User: A phenylalanine on flagellar assembly factor FliW, from Paenibacillaceae, meets both the first and second helices of this 65-residue minibinder. What does the whole site look like?

Target sequence: MITMLHDVTIQLQGSILGFEAHNEYRIDVIEENDQFANLQSIEDPNISFLVTSPFSFHEQYVFELEESIKSTLQVESQEEVAVLAIVTIHEKFMESTMNLLAPIVINTKSLIGRQIVLPPDSGYKTSEPLFAPISKESGE

Starting binder: NLRIQKKAPKKPKTQVDIFYRVMKYELANARGEEEKRRIIEKAKEMMKPDFTEEEQEEVLRRLAN

In silico complex, binder last:
């Protein structure tokens, strides 16, 4: 759960694509025991990401950490791992998305993490819907 | 390889709960009262297409605290 990372600084070691100069981030959970957090760059106050636990919105989300990533993160079991997905808020709120193709994976003990990119054949996208499709037919 | 699969929370959040949290995040990062007012006006416009009047009132009430 991301609530265990509240007010914690993590080391992402430049792994967020496009933000390679930013290594340290603070996690601020939006509300106590919440699924959303601010991932705030320590190096630049103007750089932050809204993140969520992808399992809250996609219950069957599953992936594997390759051996090289396990070694880099120093993880041996999934109980040591927290997962964040970057959220993109759309002007039409119900069209907002989360990045399931490139999750941020964090060792909750060492506080070392990385954004990783899952294999393309995983079926996940960078812009997965945050909300289930709306099936209501208004105007009837 | 290490398989990662976590359990979802027991209680799903409503659209009102999620939207409130997103706007609270924006308000927390606002620089002064003028930006806070702009964020509230943005929230009102964003809610019109998909939120009922009652839901809109609830969000605004929670954000005012």
């Amino acid at each position: 759960m991301i609530t265990m990372l509240h007010d914690v600084t993590i080391q992402l070691q430049g792994s967020i694509l496009g933000f390679e100069a930013h290594n340290e981030y603070r996690i601020d959970v939006i509300e106590e025991n919440d699924q959303f957090a601010n991932l705030q760059s320590i190096e630049d106050p103007n750089i932050s990401f809204l993140v969520t636990s992808p399992f809250s919105f996609h219950e069957q989300y599953v992936f594997e950490l390759e051996e090289s990533i396990k070694s880099t993160l120093q993880v041996e079991s999934q109980e040591e791992v927290a997962v964040l997905a970057i959220v993109t808020i759309h002007e039409k709120f119900m069209e907002s998305t989360m990045n399931l193709l490139a999750p941020i994976v964090i060792n909750t003990k060492s506080l070392i993490g990385r954004q990783i990119v899952l294999p393309p054949d995983s079926g996940y996208k960078t812009s997965e819907p945050l909300f289930a499709p709306i099936s209501k037919e208004s105007g009837e | 390889n290490l398989r990662i699969q976590k359990k979802a929370p027991k209680k799903p959040k409503t659209q009102v709960d999620i939207f409130y949290r997103v706007m609270k995040y924006e308000l927390a990062n606002a620089r002064g009262e003028e930006e806070k007012r702009r964020i509230i006006e943005k929230a009102k416009e964003m809610m019109k297409p998909d939120f009922t009047e009652e839901e809109q009132e609830e969000v605004l009430r929670r954000l005012a605290n």

Model: That residue is target Phe93. The binder's first helix also covers target Phe36, Leu50 and Phe57, while its opening strand pairs with target Phe63 and Leu65. All structures and binding effects here are computed, so they are plausible estimates rather than measurements.

User: Binder Arg21, in the first helix, touches target Ile30 and Phe36 and forms a salt bridge with Asp34. Is the variant with alanine in place of Arg21 a stronger binder than the start?

Model: Yes, it is predicted to be stronger, and it becomes the current lead. Alanine touches target Ile30, Asn33 and Phe36, and binder Asp17 gains a backbone hydrogen bond to target Asn33. A small side chain may let the helix settle better, outweighing the lost salt bridge.

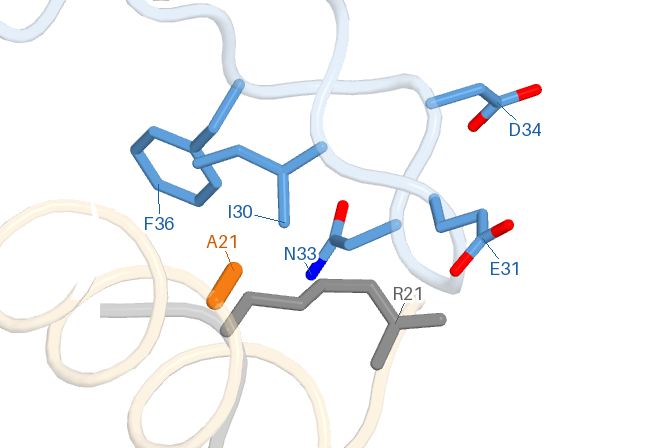
Alanine (orange) in place of binder Arg21 (gray), with target Ile30, Asn33, Asp34 and Phe36 (blue). Here and below, any dashes link polar atoms that lie close in one sampled model; the text follows the consensus of the predictions, so the two can differ.

User: In the same helix, binder Phe19 rests against target Phe93. Would isoleucine in place of Phe19 be a step backward?

Model: No, in the predictions it is more like standing still, so phenylalanine stays. Isoleucine also reaches target Phe93, suggesting that this contact needs no second ring.

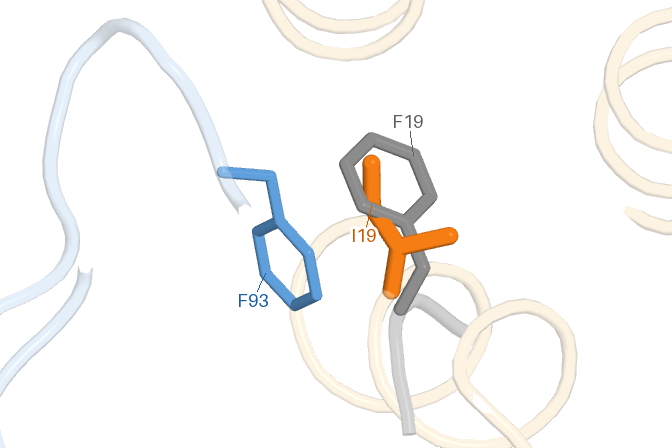
Isoleucine in place of binder Phe19, with target Phe93.

User: Binder loop residue Lys6 touches target Phe55 and hydrogen-bonds to the backbone of Gln78 and Val81. How do you rate tyrosine in place of Lys6?

Model: Most likely neutral for predicted binding, leaving the current lead unchanged. Tyrosine preserves those interactions and also leans on target Gln78, apparently an even trade.

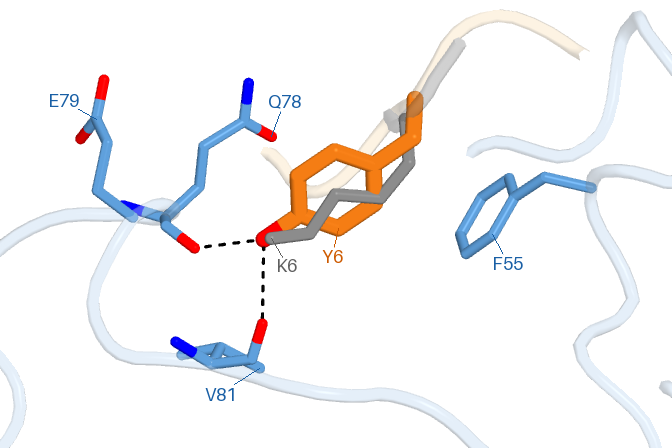
Tyrosine in place of binder Lys6, with target Phe55, Gln78 and Val81.

User: With leucine in place of Lys6 at that same spot, does the variant gain or lose affinity?

Model: Neither; computed affinity is conserved, and lysine remains. Leucine touches target Phe55 and Gln78 without the hydrogen bonds, so those seem dispensable.

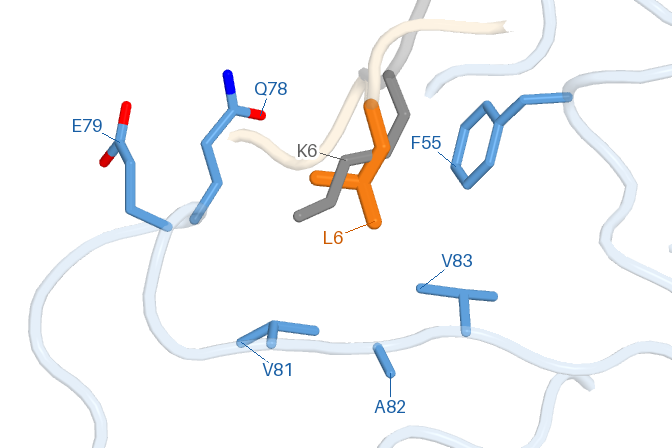
Leucine in place of binder Lys6, with target Phe55, Gln78 and Val81.

User: Next door, binder Gln5 touches target Val62, and its backbone hydrogen-bonds to Gln78. Does arginine in place of Gln5 hurt binding?

Model: No, modelled binding is essentially unchanged, and glutamine is retained. Arginine makes the same contacts, which probably explains the tie.

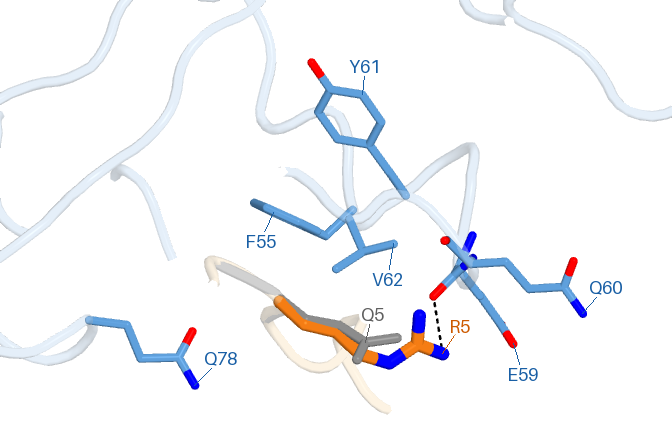
Arginine in place of binder Gln5, with target Val62 and Gln78.

User: Binder strand residue Ile4 pairs with target Phe63 and nestles among Phe63, Leu65, Gln78 and Val81. Weaker or stronger with phenylalanine in place of Ile4?

Model: Far weaker, by prediction, so isoleucine stays. The ring keeps the same partners, although binder Leu2 loses target Leu65 and Glu76. The pocket may be too tight to take a ring without disturbing the strand.

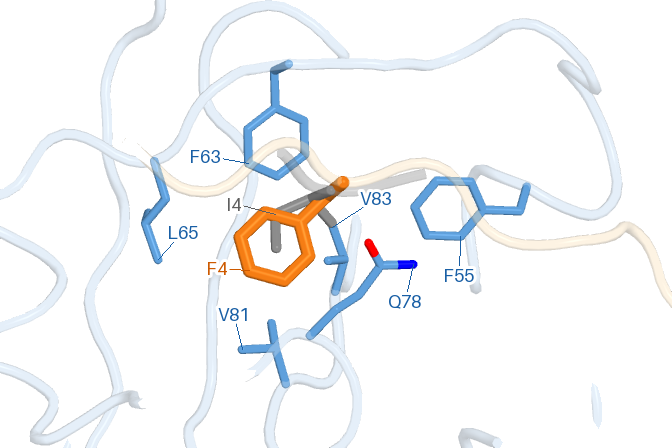
Phenylalanine in place of binder Ile4, with target Phe63, Leu65, Gln78 and Val81.

User: Binder Tyr25, in the first helix, lies against target Asn38, Phe49 and Leu50, hydrogen-bonding to Ser48 and the Leu50 backbone. Does threonine in place of Tyr25 make a stronger binder than the current lead?

Model: No, it is predicted to be weaker and is dropped. Threonine only grazes target Ile30 and is probably too short to fill the ring's space.

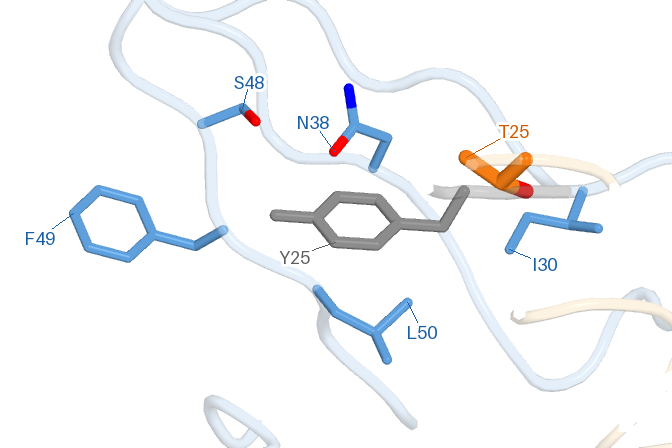
Threonine in place of binder Tyr25, with target Ile30, Asn38, Ser48 and Leu50.

User: Would phenylalanine in place of Tyr25, on that same patch, be a step backward?

Model: No, it is a predicted step forward and joins Ala21 in the current lead. The ring still meets target Asn38, Phe49 and Leu50, and binder Ile18 gains target Phe93. The hydroxyl's hydrogen bonds are gone; perhaps they do not repay the cost of removing it from water.

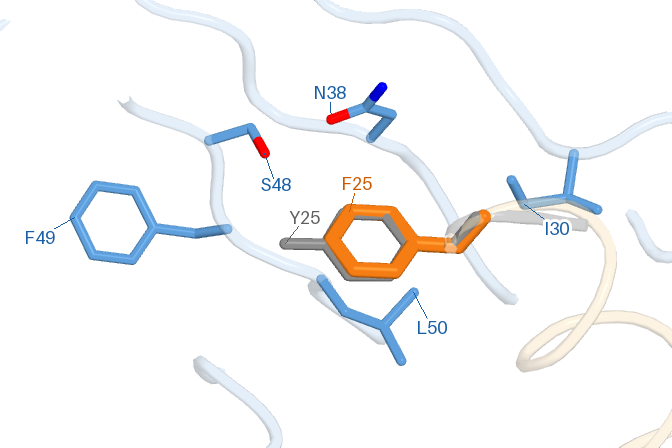
Phenylalanine in place of binder Tyr25, with target Asn38, Ser48, Phe49 and Leu50.

User: At the binder's tip, Asn1 touches target Glu64 and Leu65 and hydrogen-bonds to Glu64 and, through its backbone, Glu67. Rate arginine in place of Asn1.

Model: Neutral is the expectation, so asparagine stays. Arginine forms salt bridges with target Glu64 and Glu66, but these may be worth little at a mobile chain end.

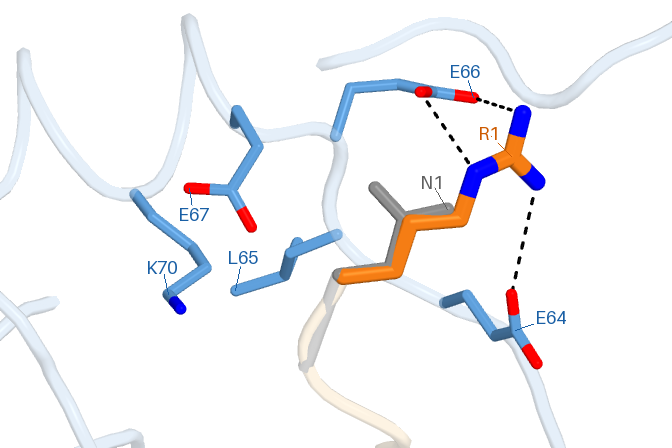
Arginine in place of binder Asn1, with target Glu64, Glu66 and Glu67.

User: Binder Phe51, in a later loop, touches target Phe93. Does isoleucine in place of Phe51 gain or lose affinity?

Model: It loses predicted affinity and is set aside. Isoleucine still touches target Phe93, so the contacts alone do not explain the loss.

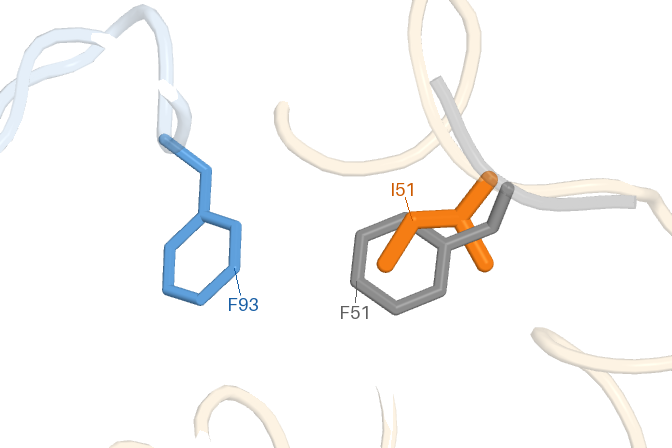
Isoleucine in place of binder Phe51, with target Phe93.

User: Binder Lys13, in the loop before the first helix, touches target Gln35 and forms a salt bridge with Asp34. Does leucine in place of Lys13 hurt binding?

Model: No, it greatly helps predicted binding and enters the current lead. Leucine gives up the salt bridge, keeps target Gln35 and reaches Phe36 and Phe57. Covering those hydrophobic rings probably pays more than pairing charges.

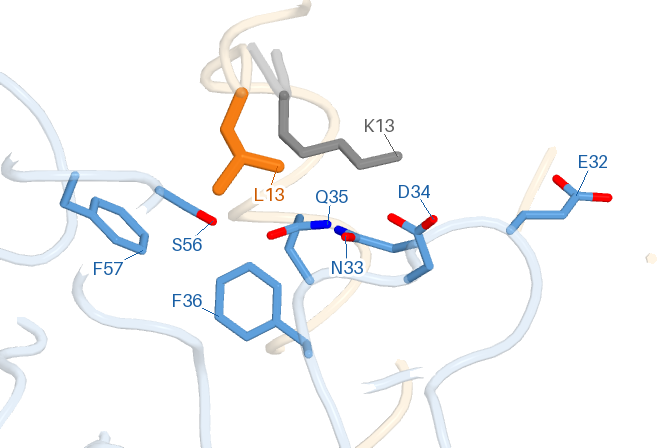
Leucine in place of binder Lys13, with target Asp34, Gln35, Phe36 and Phe57.

User: In the first helix, the backbone of binder Asp17 hydrogen-bonds to target Asn33. Weaker or stronger with leucine in place of Asp17?

Model: Weaker, as modelled, so aspartate remains. The backbone bond survives, but the new side chain finds no partner, and among other shifts binder Leu13 loses target Phe57. That disturbance may account for the cost.

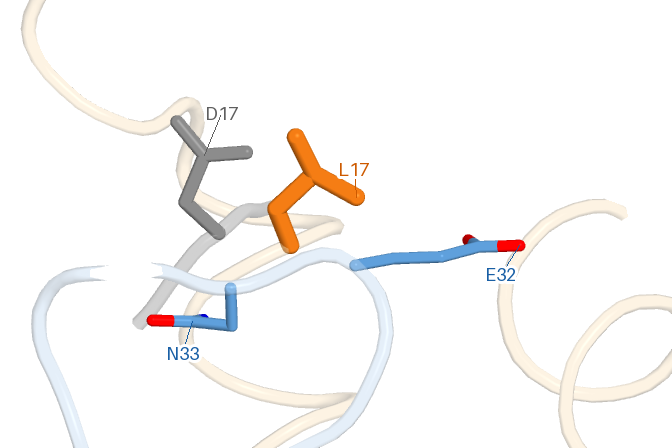
Leucine in place of binder Asp17, with target Glu32 and Asn33.

User: Binder strand residue Leu2 pairs with target Leu65 and touches Lys70, Ser77 and Gln78. Is the variant with valine in place of Leu2 stronger than the current lead?

Model: No, it is computed to be equivalent, and leucine is kept. Valine holds the same pairing and contacts, so a shorter branched side chain seems sufficient.

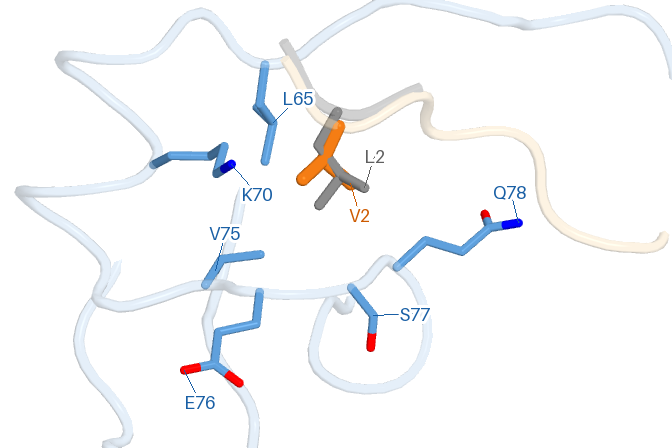
Valine in place of binder Leu2, with target Leu65, Lys70, Ser77 and Gln78.

User: Binder Ala21 now touches just target Phe36. Would glutamate in place of Ala21 be a step backward?

Model: Yes, predicted binding worsens sharply, so alanine stays. Glutamate touches target Ile30, Glu31 and Phe36 and hydrogen-bonds to the Phe36 backbone, while binder Asp17 loses its bond to target Asn33. Since arginine also trails alanine, bulk is a likely problem, perhaps compounded by negative charge beside an acidic target loop.

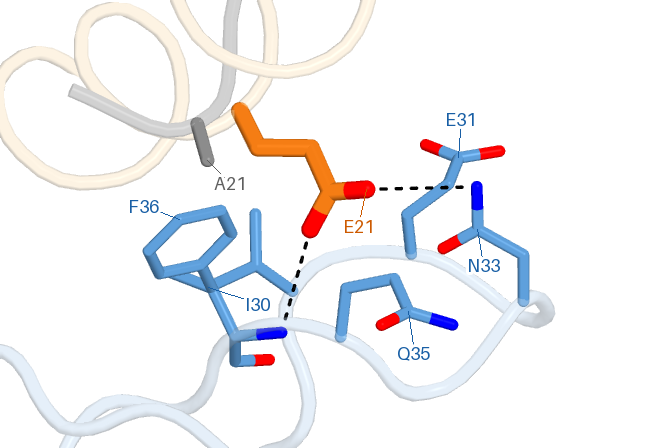
Glutamate in place of binder Ala21, with target Ile30, Glu31, Asn33 and Phe36.

User: Binder Phe25 now contacts target Asn38, Ser48, Phe49, Leu50 and Ile89. Rate methionine in place of Phe25.

Model: Most likely very harmful to modelled binding, so the current lead stands. Methionine touches target Ile30, Asn38 and Leu50 but misses Ser48, Phe49 and Ile89. Together with threonine and tyrosine, it suggests that this patch prefers a flat, nonpolar ring.

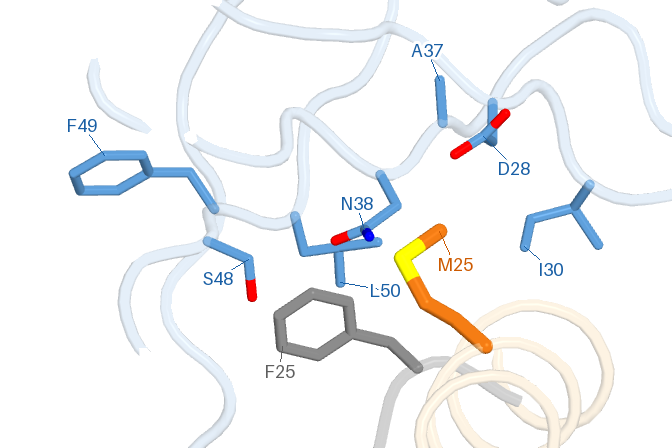
Methionine in place of binder Phe25, with target Ile30, Asn38, Phe49 and Leu50.

User: Binder Gln5 still meets target Val62 and Gln78. Does asparagine in place of Gln5 gain or lose affinity?

Model: It is expected to lose affinity and is not adopted. Asparagine keeps those contacts and adds a hydrogen bond to target Gln78. Farther away, binder Ile18 loses target Leu130, and binder Phe19 loses target Met94 and Phe131. Those losses may matter, but the local contacts offer no explanation.

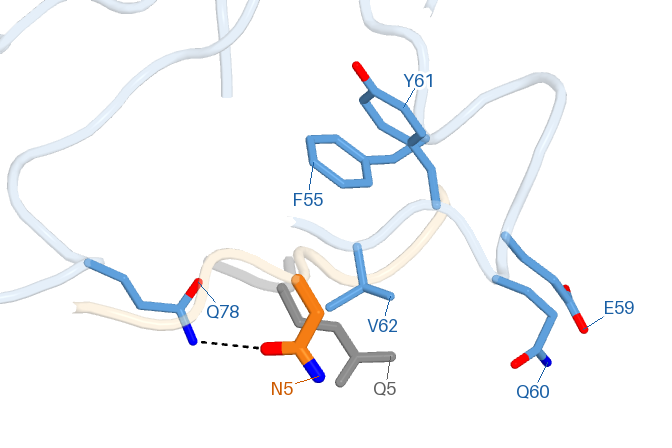
Asparagine in place of binder Gln5, with target Val62 and Gln78.

User: Which variant ranks best overall?

Model: The one with leucine in place of Lys13, alanine in place of Arg21 and phenylalanine in place of Tyr25. It is predicted to bind far better than the start, with a confidently modelled interface.

Its sequence: NLRIQKKAPKKPLTQVDIFYAVMKFELANARGEEEKRRIIEKAKEMMKPDFTEEEQEEVLRRLAN

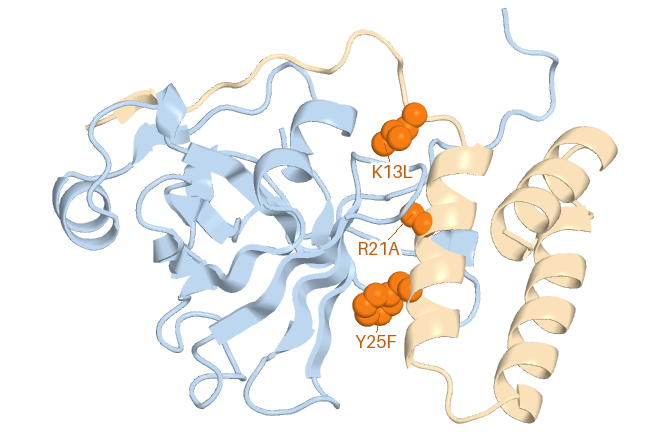
The whole final complex, with the target pale blue, the binder pale orange and side chains that differ from the start as orange spheres.

User: What does this target want from a binder?

Model: The predictions favor a paired strand and a largely hydrophobic helix face. On the binder's strand, they prefer isoleucine to phenylalanine at position 4, while position 2 takes leucine or valine. In and near the helix, they favor leucine at 13 against target Phe36 and Phe57, a small residue at 21 beside target Phe36, and phenylalanine at 25 against target Phe49 and Leu50. Binder position 19 accepts phenylalanine or isoleucine, whereas loop position 51 does better with the ring. Positions 1 and 6 tolerate the replacements tried.

They disfavor long charged side chains at binder position 21, threonine or methionine at 25, leucine at 17 and asparagine at 5. Overall, they reward well-fitted nonpolar side chains more reliably than added salt bridges or hydrogen bonds.